Designing a nanobody against an ArsR family transcriptional regulator

A binder at this site had to cover nonpolar side chains while satisfying the backbone groups and charges around them. The target, an ArsR family transcriptional regulator from Pseudonocardiaceae, presented short stretches of strand and loop beside a helix, and any polar group buried there would need a partner to replace the water it lost. All structures and binding effects described here were computed, and none was measured.

Target sequence: MSPYPNALSRRAIAMLKAVGDGRAELRCSCEPDLRVDGLSCCDQNTAHDLARAGLIRAVGVTAVGQWAPAELTDAGHRALGGGFPAAA

Starting nanobody (VHH): EVQLVESGGGLVQAGGSLRLSCAASGFTVSISSMGWYRQAPGKQRVVVASITSDGLELYANSVKGRFTISRDNAKNTVYLQMNSLKPEDTAVYYCARARGGSVYSPISWGQGTQVTVSS

Residues were numbered sequentially along each chain, without an antibody numbering scheme. In the starting model, the binder's CDR2 lay along a target strand, with binder E57 and Y59 forming backbone hydrogen bonds to target C42 and S40, respectively. Binder L56 and L58 made nonpolar contacts, CDR3 reached target D37 and L39, and framework residues V47, N61 and K64 also touched the target. Each variant was built from and compared with the best design so far, called the reference.

1. Variant L58V was predicted to behave as a compromised binder relative to the starting design. Binder L58 had rested against target V36, L39 and C41, a nonpolar cluster on the strands. With valine, the binder could not be placed reliably. Valine is shorter and branches closer to the backbone, so it may have fallen short of the cluster.

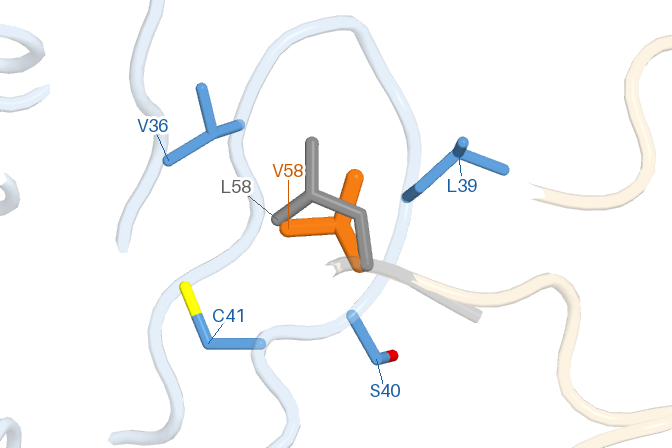
The L58V change, with the old side chain in gray, the new one in orange, and target V36, L39, S40 and C41 in blue. Here and below, any dashes link polar atoms that lie close in one sampled model; the text follows the consensus of the predictions, so the two can differ.

2. The prediction for L56V read: probably a much worse binder. Binder L56, in CDR2, had contacted A14 and M15 on the target helix, and the variant had no dependable binding geometry. Both side chains are nonpolar, which suggested that reach or shape mattered here.

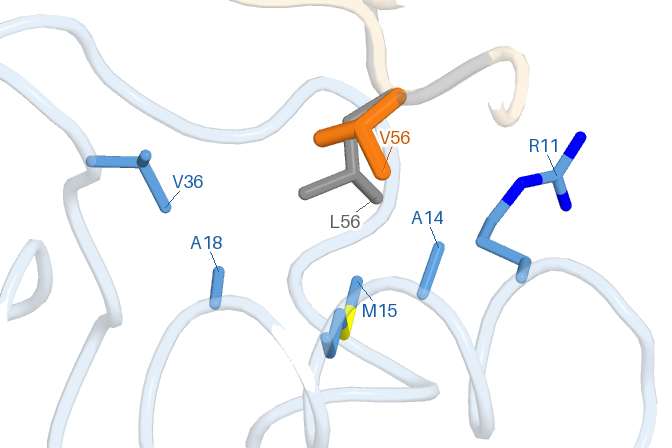
L56V laid onto the reference pose, with target R11, A14, M15, A18 and V36.

3. With Y104R swapped in, the nanobody ended up a stronger predicted binder. In CDR3, arginine kept the hydrogen bond that tyrosine had made to the backbone of target D37 and also packed against that residue, while binder V103 lost its contact with target L39. A flexible, positive side chain plausibly suited this acidic loop position, although no salt bridge was seen. Y104R was carried forward in the new reference.

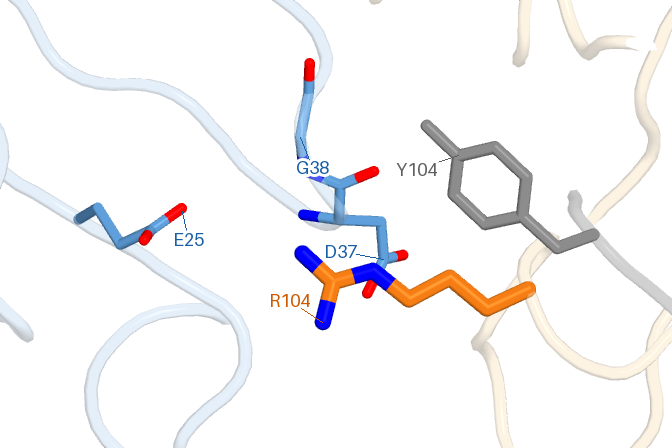
Y104R beside target E25, D37 and G38.

4. The computed effect of L58Q on binding was strongly negative. The leucine's packing against target V36, L39 and C41 gave way to an uncertain complex. Glutamine has enough length, but its amide would probably pay for leaving water to enter such a nonpolar patch.

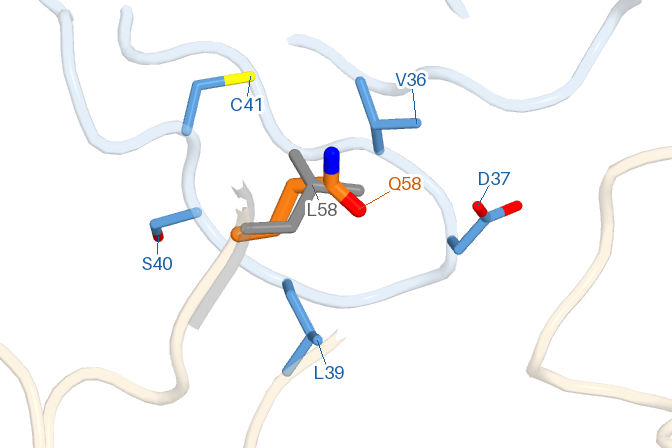
L58Q with target V36, D37, L39, S40 and C41.

5. After L58R, the binder was expected to bind far more loosely. No convincing arrangement replaced the leucine's contacts on the target strands. Arginine had helped beside an aspartate, but here it likely brought a long, charged group to a surface with nothing to balance it.

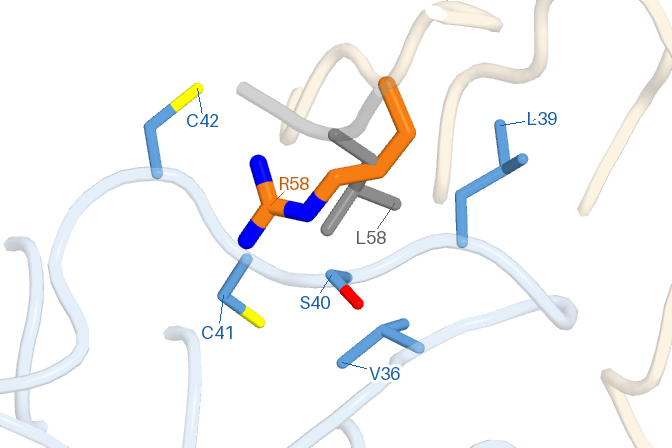
L58R with target V36 and L39 through C42.

6. Modelled binding of the target deteriorated after L58F. Phenylalanine retained the contacts with target V36, L39 and C41 and added S40. Binder L56 gained contacts with target R11 and C41, and binder E57 with target C42, while binder K64 lost its hydrogen bond to the target C41 backbone. The ring may have fitted only by shifting its neighbours, and the added contacts did not make a better design.

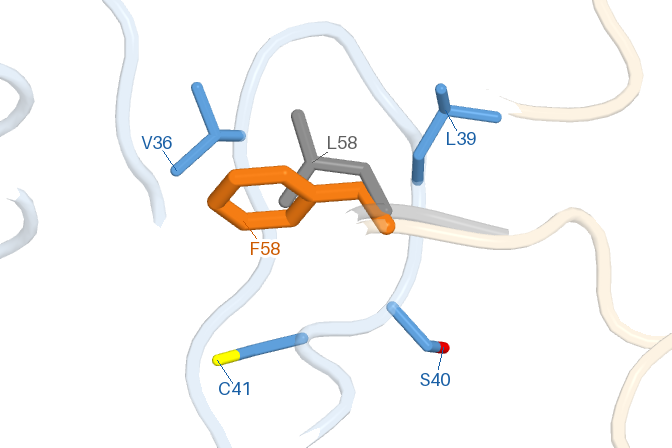
L58F with target V36, L39, S40 and C41.

7. Variant L58T behaved in the calculations as a severely compromised binder. Where leucine had covered the target's nonpolar cluster, threonine yielded no trustworthy pose. It resembles valine with one methyl replaced by a hydroxyl, so it probably added unwelcome polarity to a short reach.

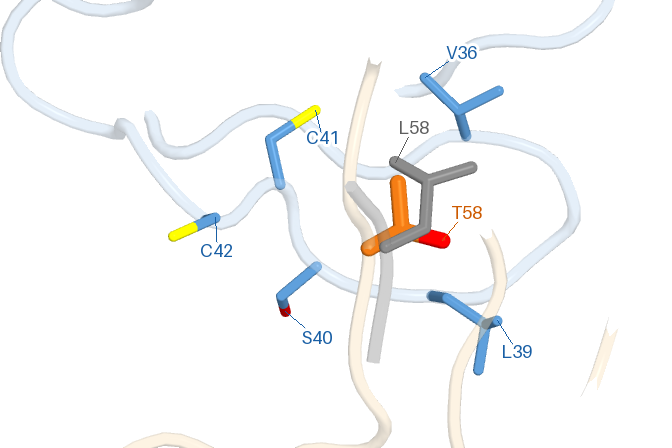
L58T near target V36, L39, S40, C41 and C42.

8. S102N was marked by the prediction as probably a worse binder. In the reference, S102 of CDR3 hydrogen-bonded to target D37, whereas asparagine only grazed it. A salt bridge between binder D54 and target K17 also disappeared. The small hydroxyl seemed better placed for the aspartate than the longer amide.

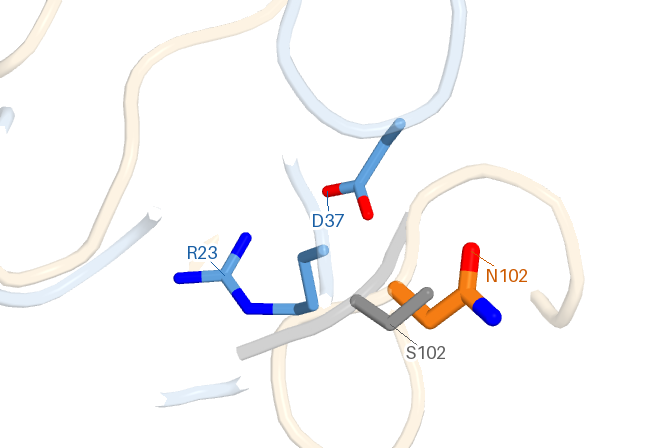
S102N with target R23 and D37.

9. Swapping in E57I left predicted binding about level with the reference. Isoleucine kept the backbone hydrogen bond to target C42, which needs no particular side chain, and added packing there. The salt bridge from binder D54 to target K17 was again lost, so either the effects offset each other or both were small. The change was not carried forward.

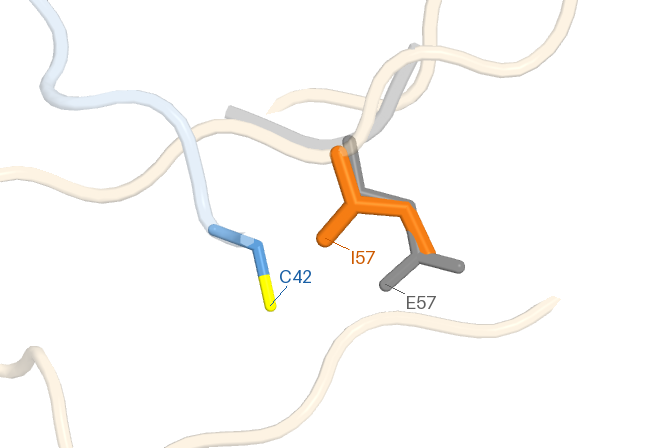
E57I next to target C42.

10. The predicted effect of L56F on binding was sharply negative. Binder L56 touched target M15 in this reference, and with phenylalanine no reliable complex emerged. The rigid ring may have been too bulky for the space beside the helix.

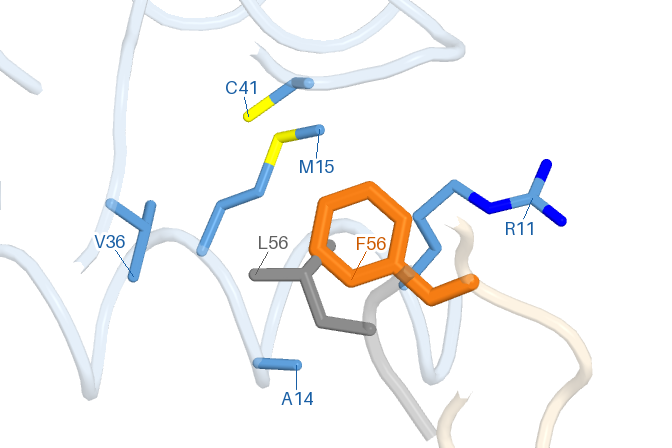
L56F with target R11, A14, M15, V36 and C41.

11. After L56G, the binder was computed to bind much more loosely. Glycine removed the side chain that had met target M15, and the binder's placement became uncertain. Lost packing and a more flexible CDR2 could both have contributed. Together with valine and phenylalanine, this pointed to a narrow preference for size and shape.

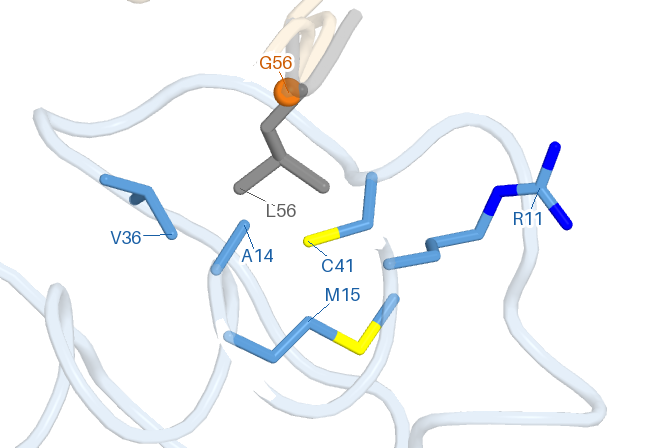
L56G laid onto the reference pose, with target R11, A14, M15, V36 and C41.

12. Predicted binding of the target declined after G101W. Binder G101, in CDR3, had only brushed target R23 and D37, and tryptophan made no lasting contact with the target at all. The contacts did little to explain the loss, though glycine may have allowed a loop shape that tryptophan disfavored.

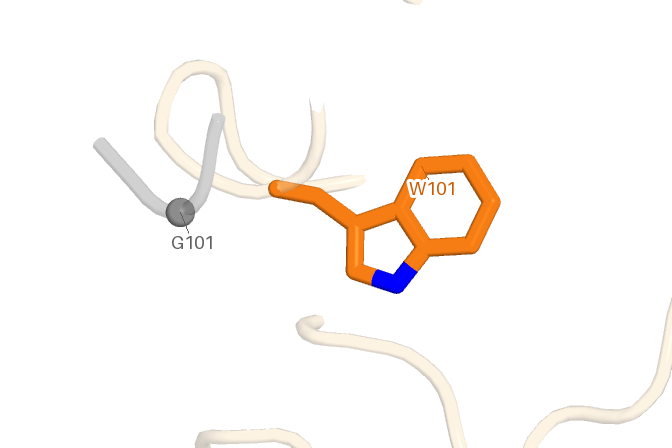
G101W, with no target residue close enough to be drawn.

13. Variant L58W was modelled as a badly compromised binder. The leucine's fit against target V36, L39 and C41 had no well-defined counterpart in the variant. Phenylalanine had been accommodated at a cost, and the larger indole probably exceeded the available room.

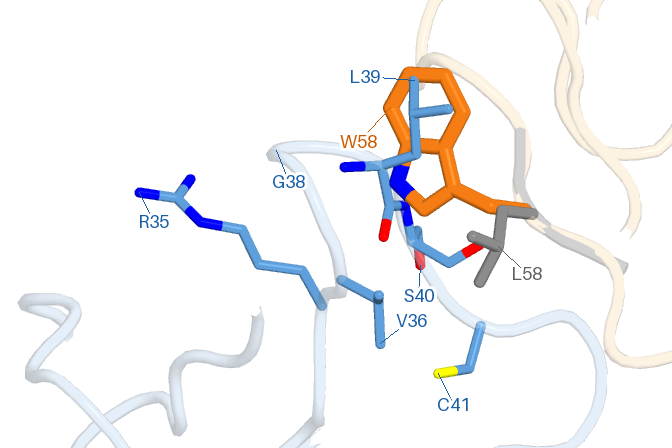
L58W laid onto the reference pose, with target R35, V36 and G38 through C41.

14. For L58D, the computed verdict was probably a far worse binder. Aspartate gave no credible pose in place of the leucine's nonpolar packing. Being short and charged, it likely covered the target cluster poorly and was costly to bury. Charges of both signs had now fared badly at this position.

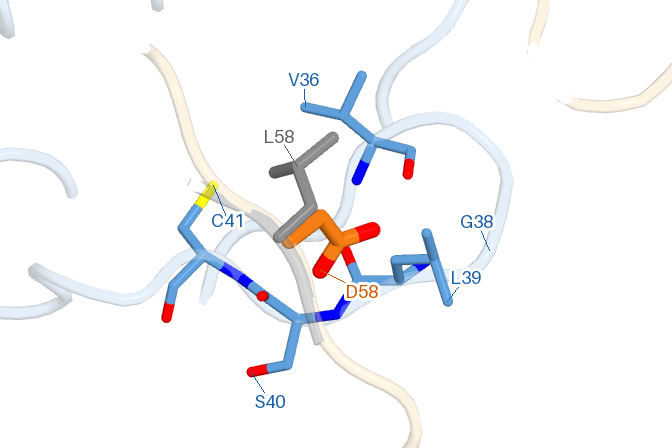
L58D laid onto the reference pose, with target V36 and G38 through C41.

15. With Y59W swapped in, the nanobody ended up a much stronger binder in the prediction. This CDR2 position kept its backbone hydrogen bond to target S40 and its contact with target C42, and the indole also lay against S40. Binder E57 gained a salt bridge to target R11 and packing against C42, and binder L56 reached target C41, although binder K64 lost its hydrogen bond to the C41 backbone. The benefit may have come both from the broader ring and from a better seating of CDR2. Y59W joined Y104R in the new reference.

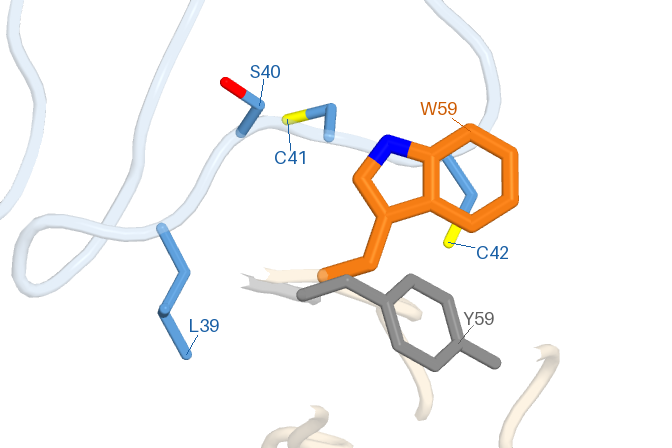
Y59W along target L39, S40, C41 and C42.

16. The expected effect of W59L on binding was negative. Leucine preserved the backbone hydrogen bond to target S40 and the contact with C42, but no longer packed against S40. With the other contacts intact, this suggested that the indole's wider coverage had value of its own.

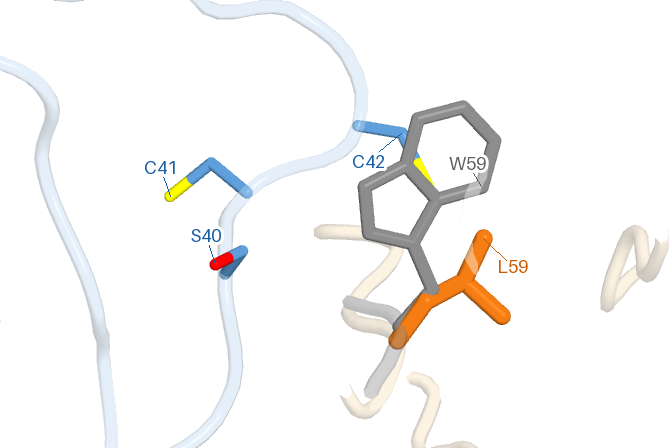
W59L with target S40, C41 and C42.

17. After E57W, the binder was predicted to bind far more loosely. Tryptophan retained both the backbone hydrogen bond and the packing at target C42, but could not form the salt bridge to target R11. Removing the charge had been tolerated in E57I, whose reference lacked that bridge. Glutamate thus appeared to matter once it was paired, though the bulk of tryptophan may also have hurt.

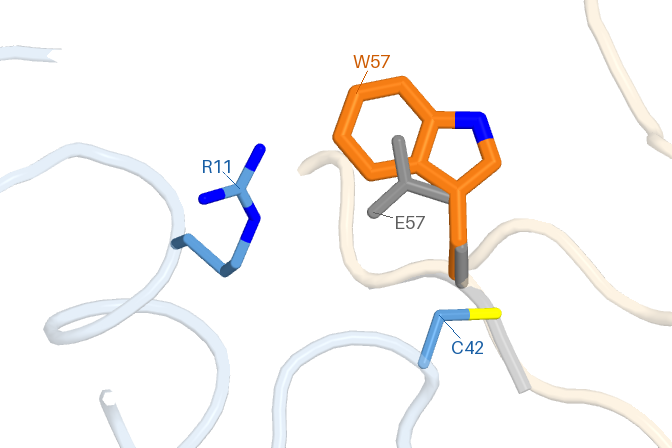
E57W with target R11 and C42.

18. Computed binding of the target deteriorated greatly after W59F. Phenylalanine kept the backbone bond to target S40 and the contact with C42, but lost the packing against S40. Binder E57 lost its salt bridge to target R11 and its packing against C42, binder L56 left target C41, and binder K64 regained its hydrogen bond to that residue's backbone. This was essentially the pattern seen with tyrosine. Leucine had preserved the neighbouring contacts and cost less, so an aromatic ring alone was apparently not enough.

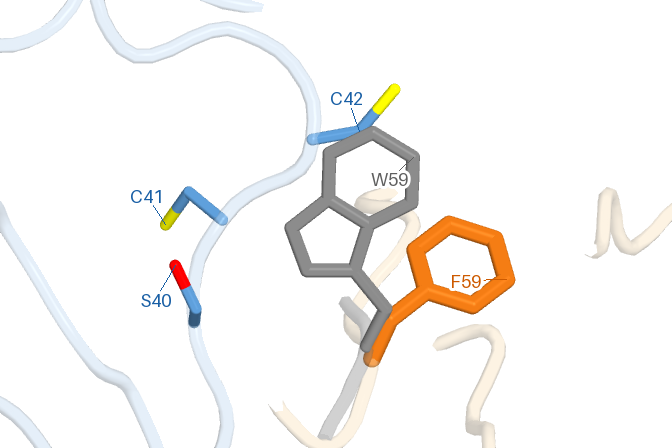
W59F with target S40, C41 and C42.

The best design overall carried Y104R and Y59W. It was predicted to bind far better than the starting nanobody, and its interface was modelled with confidence.

Final sequence: EVQLVESGGGLVQAGGSLRLSCAASGFTVSISSMGWYRQAPGKQRVVVASITSDGLELWANSVKGRFTISRDNAKNTVYLQMNSLKPEDTAVYYCARARGGSVRSPISWGQGTQVTVSS

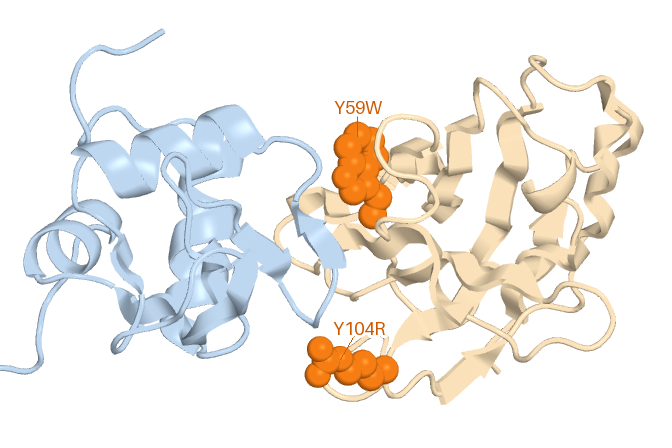
The whole final complex, with the target in pale blue, the binder in pale orange, and the side chains that differ from the start as orange spheres.

The predictions favored a binder whose CDR2 paired through its backbone with target S40 and C42 and carried closely fitting side chains. Leucine was preferred at binder position 58, against target V36, L39 and C41, and at binder position 56, against target M15 and C41. Tryptophan did best at binder position 59, where it covered target S40 and C42, and alongside it binder E57 supplied a negative charge for target R11.

Around that core, the predictions favored arginine at binder position 104, beside target D37, and the small residues G101 and S102 in the same loop. In the final model, binder D54 also paired with target K17, and framework V47 and N61 met target L39 and S40, though none of those three positions was varied. The changes to avoid were shorter or bulkier side chains at either leucine, polarity or charge at position 58, smaller side chains at 59, a bulky neutral replacement for the paired E57, and larger residues at 101 or 102.